Reshaping a minibinder against twitching motility protein PilT

The PilT target sequence, possibly one domain of the protein: MVQIIAGRKGKGKTKFLLDKANEAIKNADGSVVYLDKSSKHMYELNNKIRLINVSDYPIDSPEGFIGFISGIISQDRDLESLFLDSFLKVAALEGEDMTSTIDILEKISEKYKIHFILSVSADKEELPESVKKNVIIAL

The starting binder, 69 residues long: QKKKKTKEEEEEEERLERKAREYFGDAGEDALEELKALGISSLAALRAMAAILYGGIEAMRKENEARRQ

Backbone model:
Amino acid sequence: MVQIIAGRKGKGKTKFLLDKANEAIKNADGSVVYLDKSSKHMYELNNKIRLINVSDYPIDSPEGFIGFISGIISQDRDLESLFLDSFLKVAALEGEDMTSTIDILEKISEKYKIHFILSVSADKEELPESVKKNVIIAL
Amino acid sequence: QKKKKTKEEEEEEERLERKAREYFGDAGEDALEELKALGISSLAALRAMAAILYGGIEAMRKENEARRQ
Repeated sequence: MVQIIAGRKGKGKTKFLLDKANEAIKNADGSVVYLDKSSKHMYELNNKIRLINVSDYPIDSPEGFIGFISGIISQDRDLESLFLDSFLKVAALEGEDMTSTIDILEKISEKYKIHFILSVSADKEELPESVKKNVIIAL
Repeated sequence: QKKKKTKEEEEEEERLERKAREYFGDAGEDALEELKALGISSLAALRAMAAILYGGIEAMRKENEARRQ
């Protein structure tokens, strides 16, 4: 499943995302990965959670982002959930329509049984209509 | 019925196949097929996939260069 925490910058999305990641690792049989544009939240995450700083990788398009996700899955057959801070920045979707990228993530989630939890810097009302159903927290 | 590919489409497919083999070796066809199954066929996807899988590629090049010296 693909779940979204929606809200403009400064509304506390990262705290919810960190809390969910730390809760997920408690009951995980597989691995938990946290993607971020920096390493500044490293000490707020359980040390069993793999933090990946995506700034170190060549992601400059939504297709590049999907290729990156596919690579993580290939190297980690036990991947259970993937938490994504700053989704629009990480996926190169700022100012773009996220619908097709969300649809691809839903296909990946169904095929590989991976839970995606995304922090999206937008009000829920700004999201494409088909994406609003994915919002679990609107801040 | 199958659509006939244009010359430009064939050349782009060959380029992607070459890059996939460059990045993934014998696994290149499988990597490209995985992305195609998701509706993606681009160099950007291949590059990012290779970077996370083989993040040590740059480190290996530096190590090989140092051994030559």

The site on PilT is mostly helical. Target residues Glu63 to Gln75 form its middle, flanked by the loop from Tyr57 to Ser61, strand residues Arg50 and Ile52, and a helical patch from Ile104 to Tyr112.

Each design makes substitutions in the best design so far. All structures and effects come from comparing computed models of the interface, not from measurement.

What does p.Ala48Gln/p.Ala51Leu do? In binder helix 3, Ala48 rests on target Gly64 and Phe68, and Ala51 on target Pro58. Predicted affinity decreases. The binder cannot be placed reliably, perhaps because one or both larger side chains lack room.

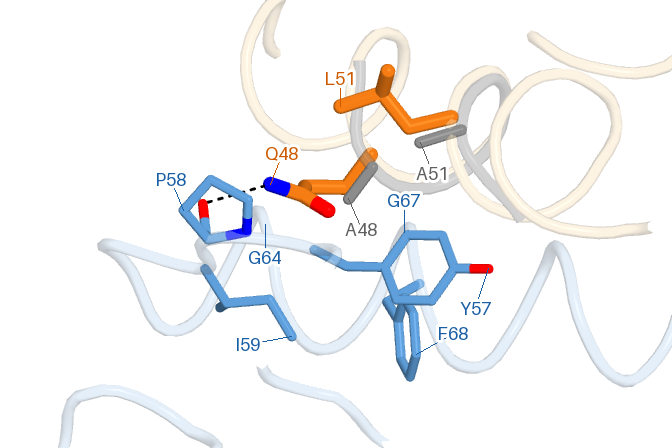
The p.Ala48Gln/p.Ala51Leu pair, with old side chains gray, new ones orange and target residues, including Pro58, Gly64 and Phe68, blue. Throughout, dashed lines are the polar contacts of just the one model drawn; the text counts only contacts that most of the models share.

How does p.Leu53Gln fare? Leu53, in binder helix 3, lies against target Gly71 and Gln75. Predicted affinity is about the same, so the starting design stays. Gln53 keeps only the Gln75 contact, and binder Glu34 loses its hydrogen bond to target Tyr112, apparently at little cost.

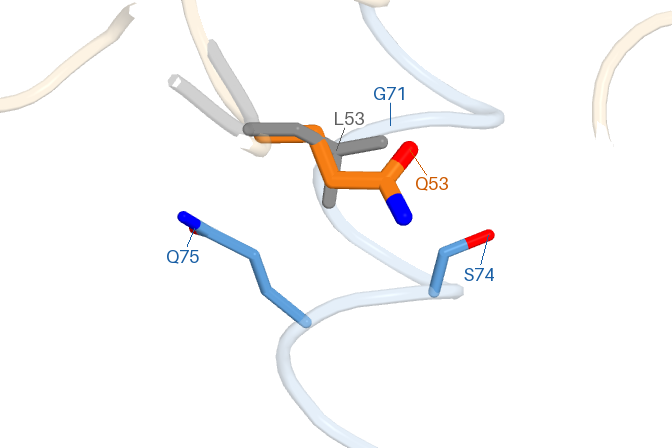
The p.Leu53Gln substitution beside target Gly71, Ser74 and Gln75.

What follows from p.Leu38Ile/p.Ala44Thr? Leu38, in binder helix 2, meets target Ile108, while Ala44, in helix 3, grazes target Ser61 and Gly64. This is a far poorer predicted binder, with no dependable placement. Both new side chains branch next to the backbone, which may strain their helices or crowd the interface.

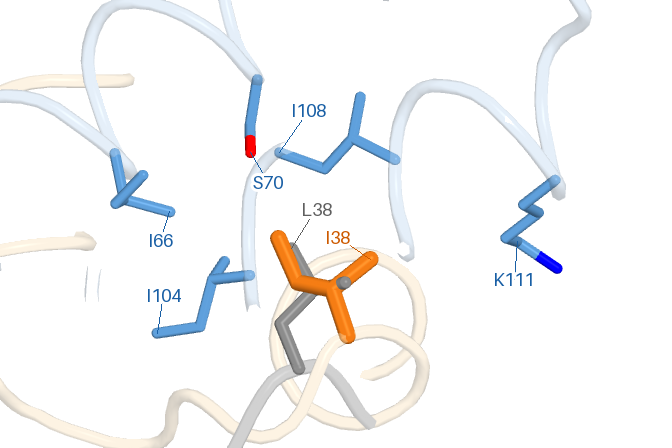
The p.Leu38Ile substitution near target Ile66, Ile104 and Ile108.

What about p.Ala27Glu/p.Glu34Ile, in binder helix 2? Ala27 has no consistent target partner, and Glu34 hydrogen-bonds to target Tyr112. Predicted affinity increases, and both substitutions are carried forward. Glu27 hydrogen-bonds to target Gln75 and makes a backbone hydrogen bond with Ser74, while Ile34 settles against target Ser70, Ile73 and Tyr112. Among other shifts, binder Asp30 gains a salt bridge to target Arg77. Nonpolar burial and the polar links may both contribute.

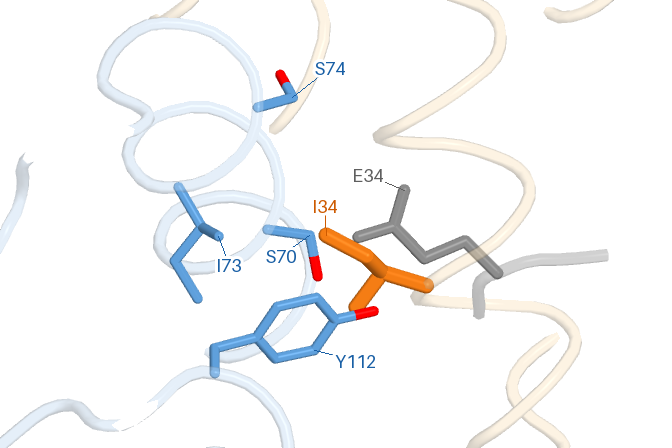
The p.Glu34Ile substitution among target Ser70, Ile73 and Tyr112.

How does the complex respond to p.Leu38Val/p.Ala51Pro? Binder Leu38 now contacts target Ile104 and Ile108, and binder Ala51 still meets target Pro58. The pair is predicted to destabilize the complex greatly, and no clear binding arrangement emerges. Valine may fall short of the isoleucines, and proline may distort helix 3.

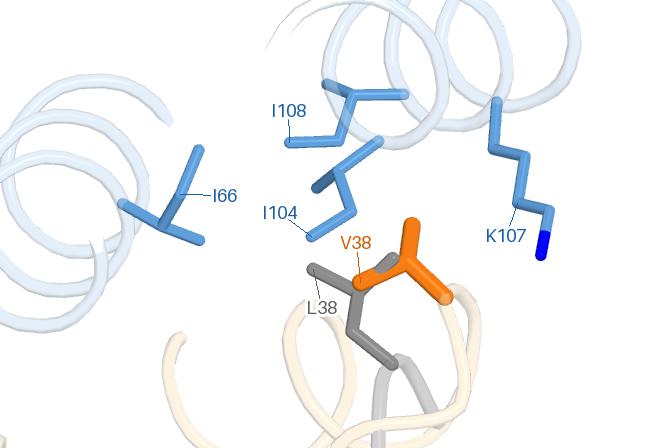
The p.Leu38Val substitution facing target Ile104 and Ile108.

Does p.Ala44Ser matter? Binder Ala44 only brushes target Ser61 and Gly64. The result is a better predicted binder and becomes the best design so far. Ser44 hydrogen-bonds to target Asp60 and Ser61, suggesting that a small hydroxyl side chain suits this polar loop.

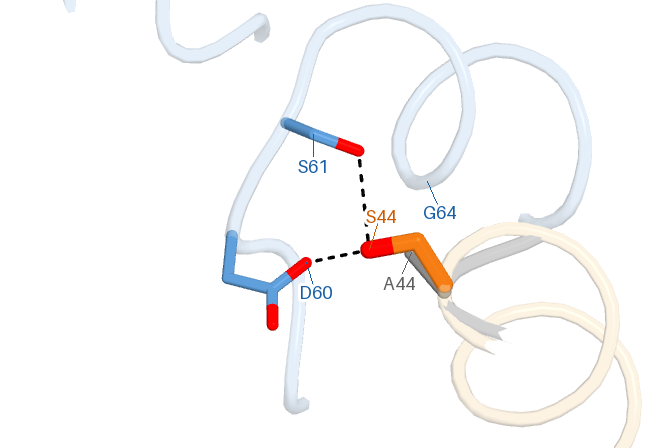
The p.Ala44Ser substitution beside target Asp60 and Ser61.

What happens with p.Met49Glu/p.Ile52Leu, in binder helix 3? Met49 covers target Gly67, and binder Ile52 nestles among target Ile52, Tyr57, Phe68, Gly71 and Ile72. Predicted affinity decreases sharply, and the binder's position becomes uncertain. Burying a charge could be responsible, as could leucine's different shape.

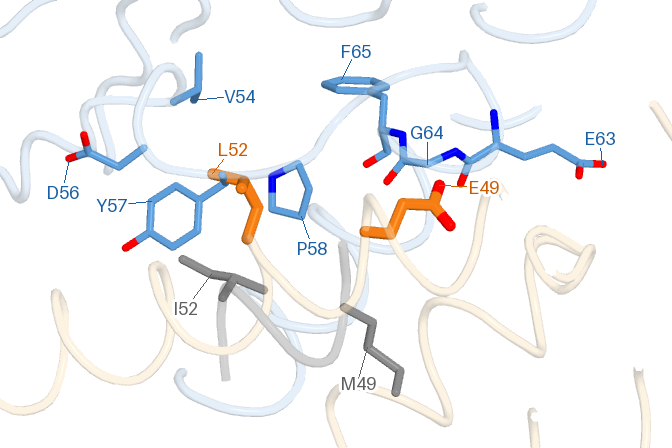
The p.Met49Glu/p.Ile52Leu variant overlaid on the earlier design's pose, near target Tyr57, Pro58 and Gly64.

Where does p.Glu27Asp/p.Ser44Ala lead? Binder Glu27 engages target Ser74 and Gln75, and binder Ser44 bonds to target Asp60 and Ser61. Predicted affinity hardly moves, so Glu27 and Ser44 stay. Asp27 keeps the same contacts, but Ala44 gives up its hydrogen bonds. Given serine's earlier benefit, the contacts do not explain the tie.

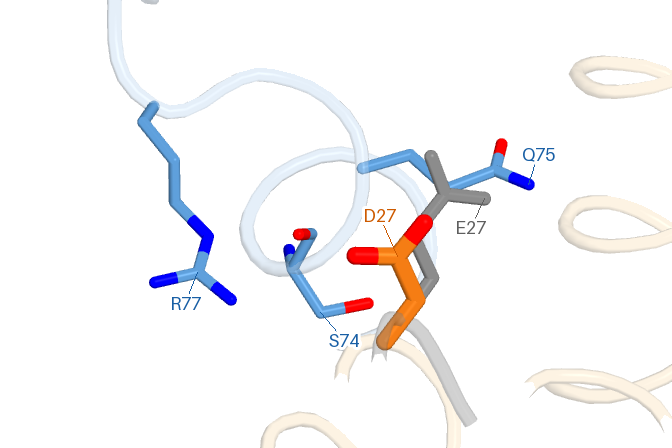
The p.Glu27Asp substitution near target Ser74, Gln75 and Arg77.

What is the effect of p.Ala31Val/p.Ile52Phe? Ala31, in binder helix 2, skims target Ser70, Gly71 and Ser74, while binder Ile52 occupies the hydrophobic pocket around target Phe68. The design is a much poorer predicted binder. Phe52 keeps the pocket contacts and adds target Gln75, but Val31 has no lasting partner, binder Glu27 loses its contacts and binder Asp30 its salt bridge. Extra bulk at either position may displace helix 2.

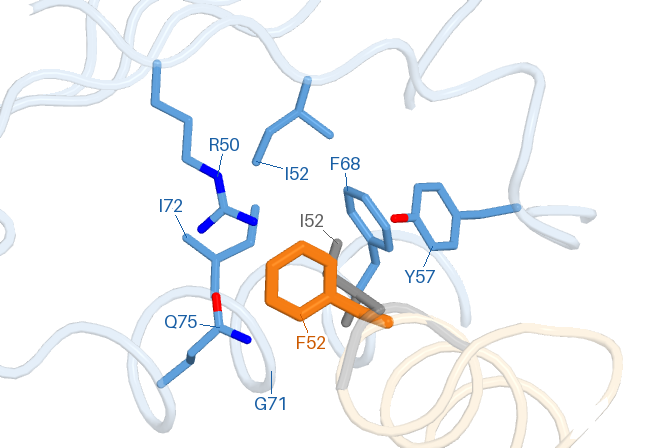
The p.Ile52Phe substitution among target Tyr57, Phe68 and Ile72.

And p.Ala45Gly? Ala45, in binder helix 3, lightly touches target Glu63, Gly64 and Gly67. A large decrease in predicted affinity follows. Gly45 has the same faint contacts, so these offer no explanation, though glycine's flexibility may weaken the helix.

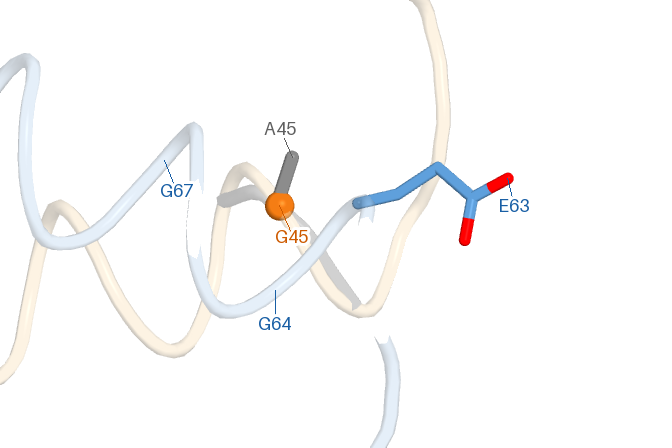
The p.Ala45Gly substitution opposite target Glu63, Gly64 and Gly67.

How does p.Ile52Pro compare? Binder Ile52 spans the pocket from target Ile52 and Tyr57 to Phe68, Gly71 and Ile72. This substitution is predicted to destabilize the complex severely. Pro52 reaches only the last three, and the backbone hydrogen bond with target Ser74 passes from binder Glu27 to Ala31. Proline probably underfills the pocket and, lacking an amide hydrogen, disturbs the helix.

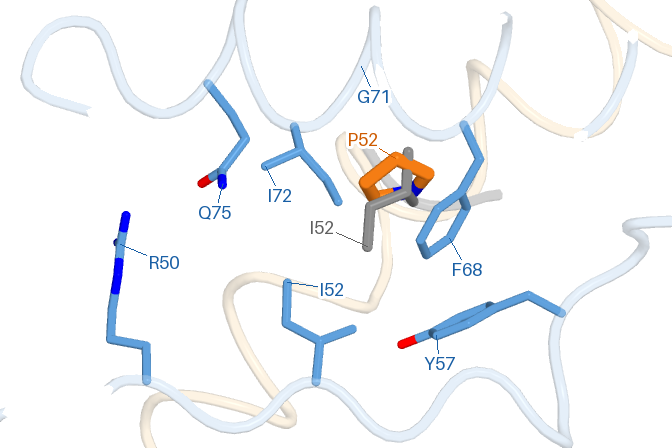
The p.Ile52Pro substitution with target Ile52, Tyr57, Phe68 and Ile72.

What comes of p.Asp30Lys/p.Gly56Leu? Asp30, in binder helix 2, touches target Ser74 and forms the salt bridge to Arg77. Gly56, in binder helix 3, scarcely reaches target Arg50, Tyr57 and Gln75. The pair is predicted to stabilize the complex, and both are kept. Leu56 lies against target Ile72 and Gln75, while binder Leu53 loses its hold on Gln75. Lys30 still touches Ser74 but sits near the like-charged Arg77. Leucine's packing and preference for helices may outweigh that repulsion, although neither substitution is tested alone.

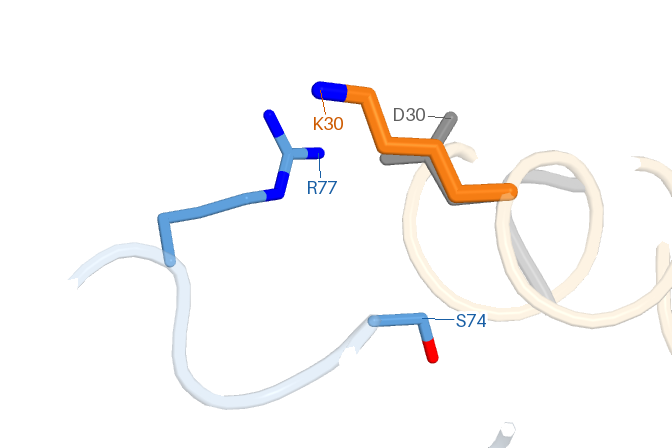
The p.Asp30Lys substitution beside target Ser74 and Arg77.

What does p.Ala59Gln bring? Ala59, in binder helix 3, makes glancing contact with target Arg50. Predicted affinity is essentially unchanged, and alanine stays. Gln59 engages Arg50 no more closely, suggesting a peripheral position.

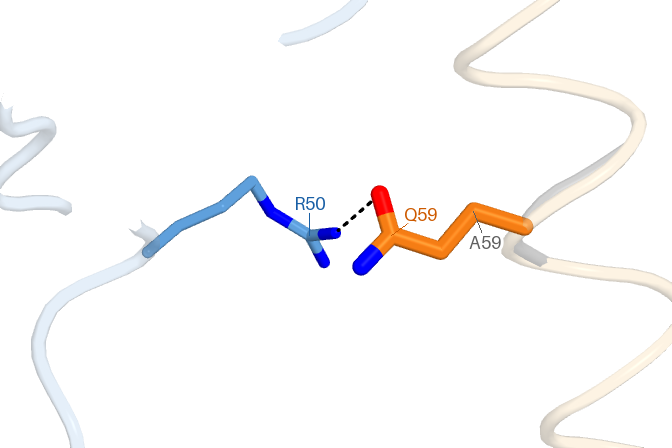
The p.Ala59Gln substitution near target Arg50.

How does p.Gly55Ala turn out? Gly55, in binder helix 3, just reaches target Tyr57. This is a comparable predicted binder and is not adopted. Ala55 rests on Tyr57 and binder Leu56 gains target Arg50, but these additions seem to count for little.

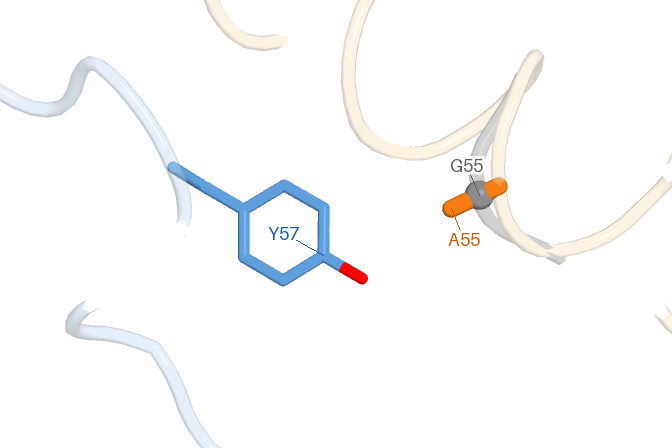
The p.Gly55Ala substitution beside target Tyr57.

What results from p.Ala45Arg? Binder Ala45 sits lightly over target Glu63, Gly64 and Gly67. Predicted affinity decreases steeply, leaving no trustworthy model of the complex. Although arginine could in principle pair with Glu63, it is probably too large for this spot.

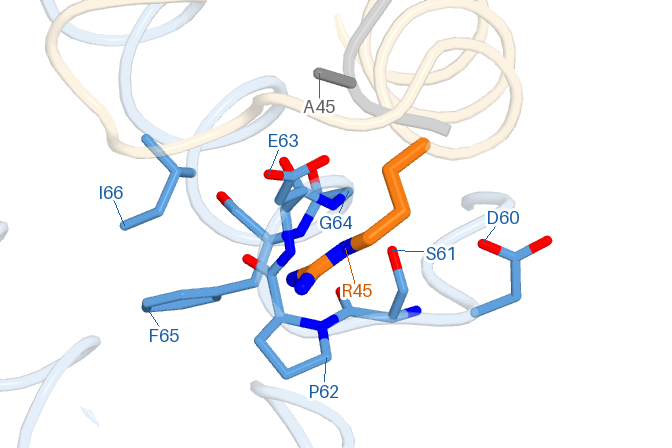
The p.Ala45Arg variant overlaid on the earlier design's pose, near target Asp60, Glu63 and Gly64.

What does p.Leu53Gln do in the present background? Binder Leu53 now contacts only target Gly71. Predicted affinity increases, and the substitution is kept. Gln53 touches target Gly71 and Gln75 and hydrogen-bonds to Ser74. Binder Ile57 also reaches Gln75, and binder Lys30 is no longer close to target Arg77. The same substitution was neutral earlier, so the intervening changes may have positioned glutamine to use its amide.

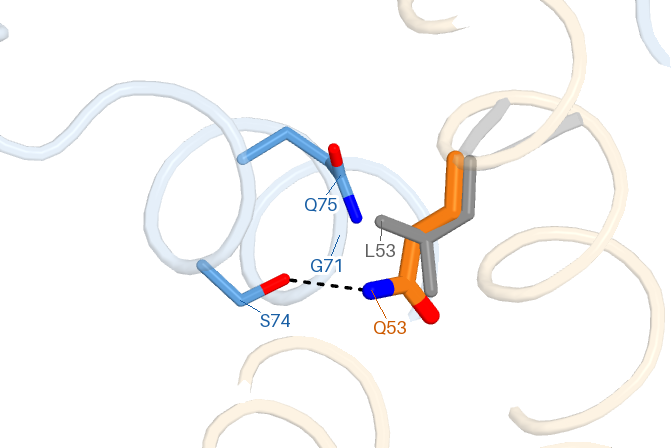
The p.Leu53Gln substitution with target Gly71, Ser74 and Gln75.

The best design overall carries p.Ala27Glu/p.Asp30Lys/p.Glu34Ile/p.Ala44Ser/p.Leu53Gln/p.Gly56Leu. It is a far better predicted binder than the start, with a confidently modelled interface.

Its sequence: QKKKKTKEEEEEEERLERKAREYFGDEGEKALEILKALGISSLSALRAMAAIQYGLIEAMRKENEARRQ

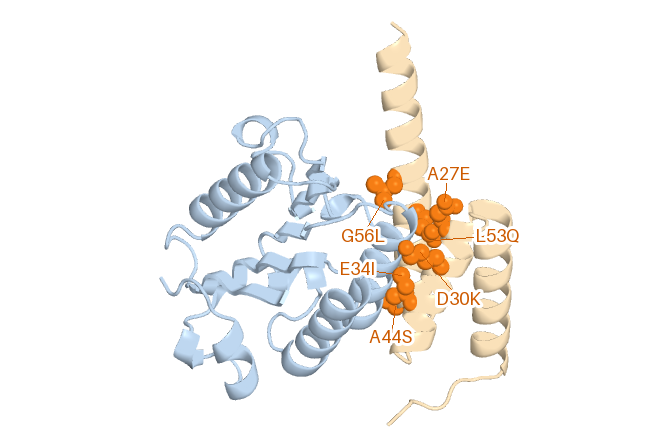
The whole final complex, with the target pale blue, the binder pale orange and side chains that differ from the start as orange spheres.

Against this target, the predictions favor a nonpolar core carried by two binder helices. Helix 3 puts Ile52 in the pocket around target Tyr57, Phe68 and Ile72, with binder Met49 and Leu56 alongside. Helix 2 sets Ile34 against target Ile73 and Tyr112, and Leu38 against target Ile104 and Ile108. Where the binder faces target Gly64 and Gly67, alanine at position 45 is strongly preferred to glycine or arginine.

Around that core, the predictions favor polar partners: binder Ser44 for target Asp60 and Ser61, though one paired reversal costs little, and binder Gln53 and Glu27 (or perhaps Asp27) for target Ser74 and Gln75. They disfavor proline at binder position 52. On the weaker evidence of paired substitutions, they also caution against bulk at binder positions 31, 48 and 51, proline at 51, branching near the backbone at 38 and 44, charge at 49, and leucine or phenylalanine at 52.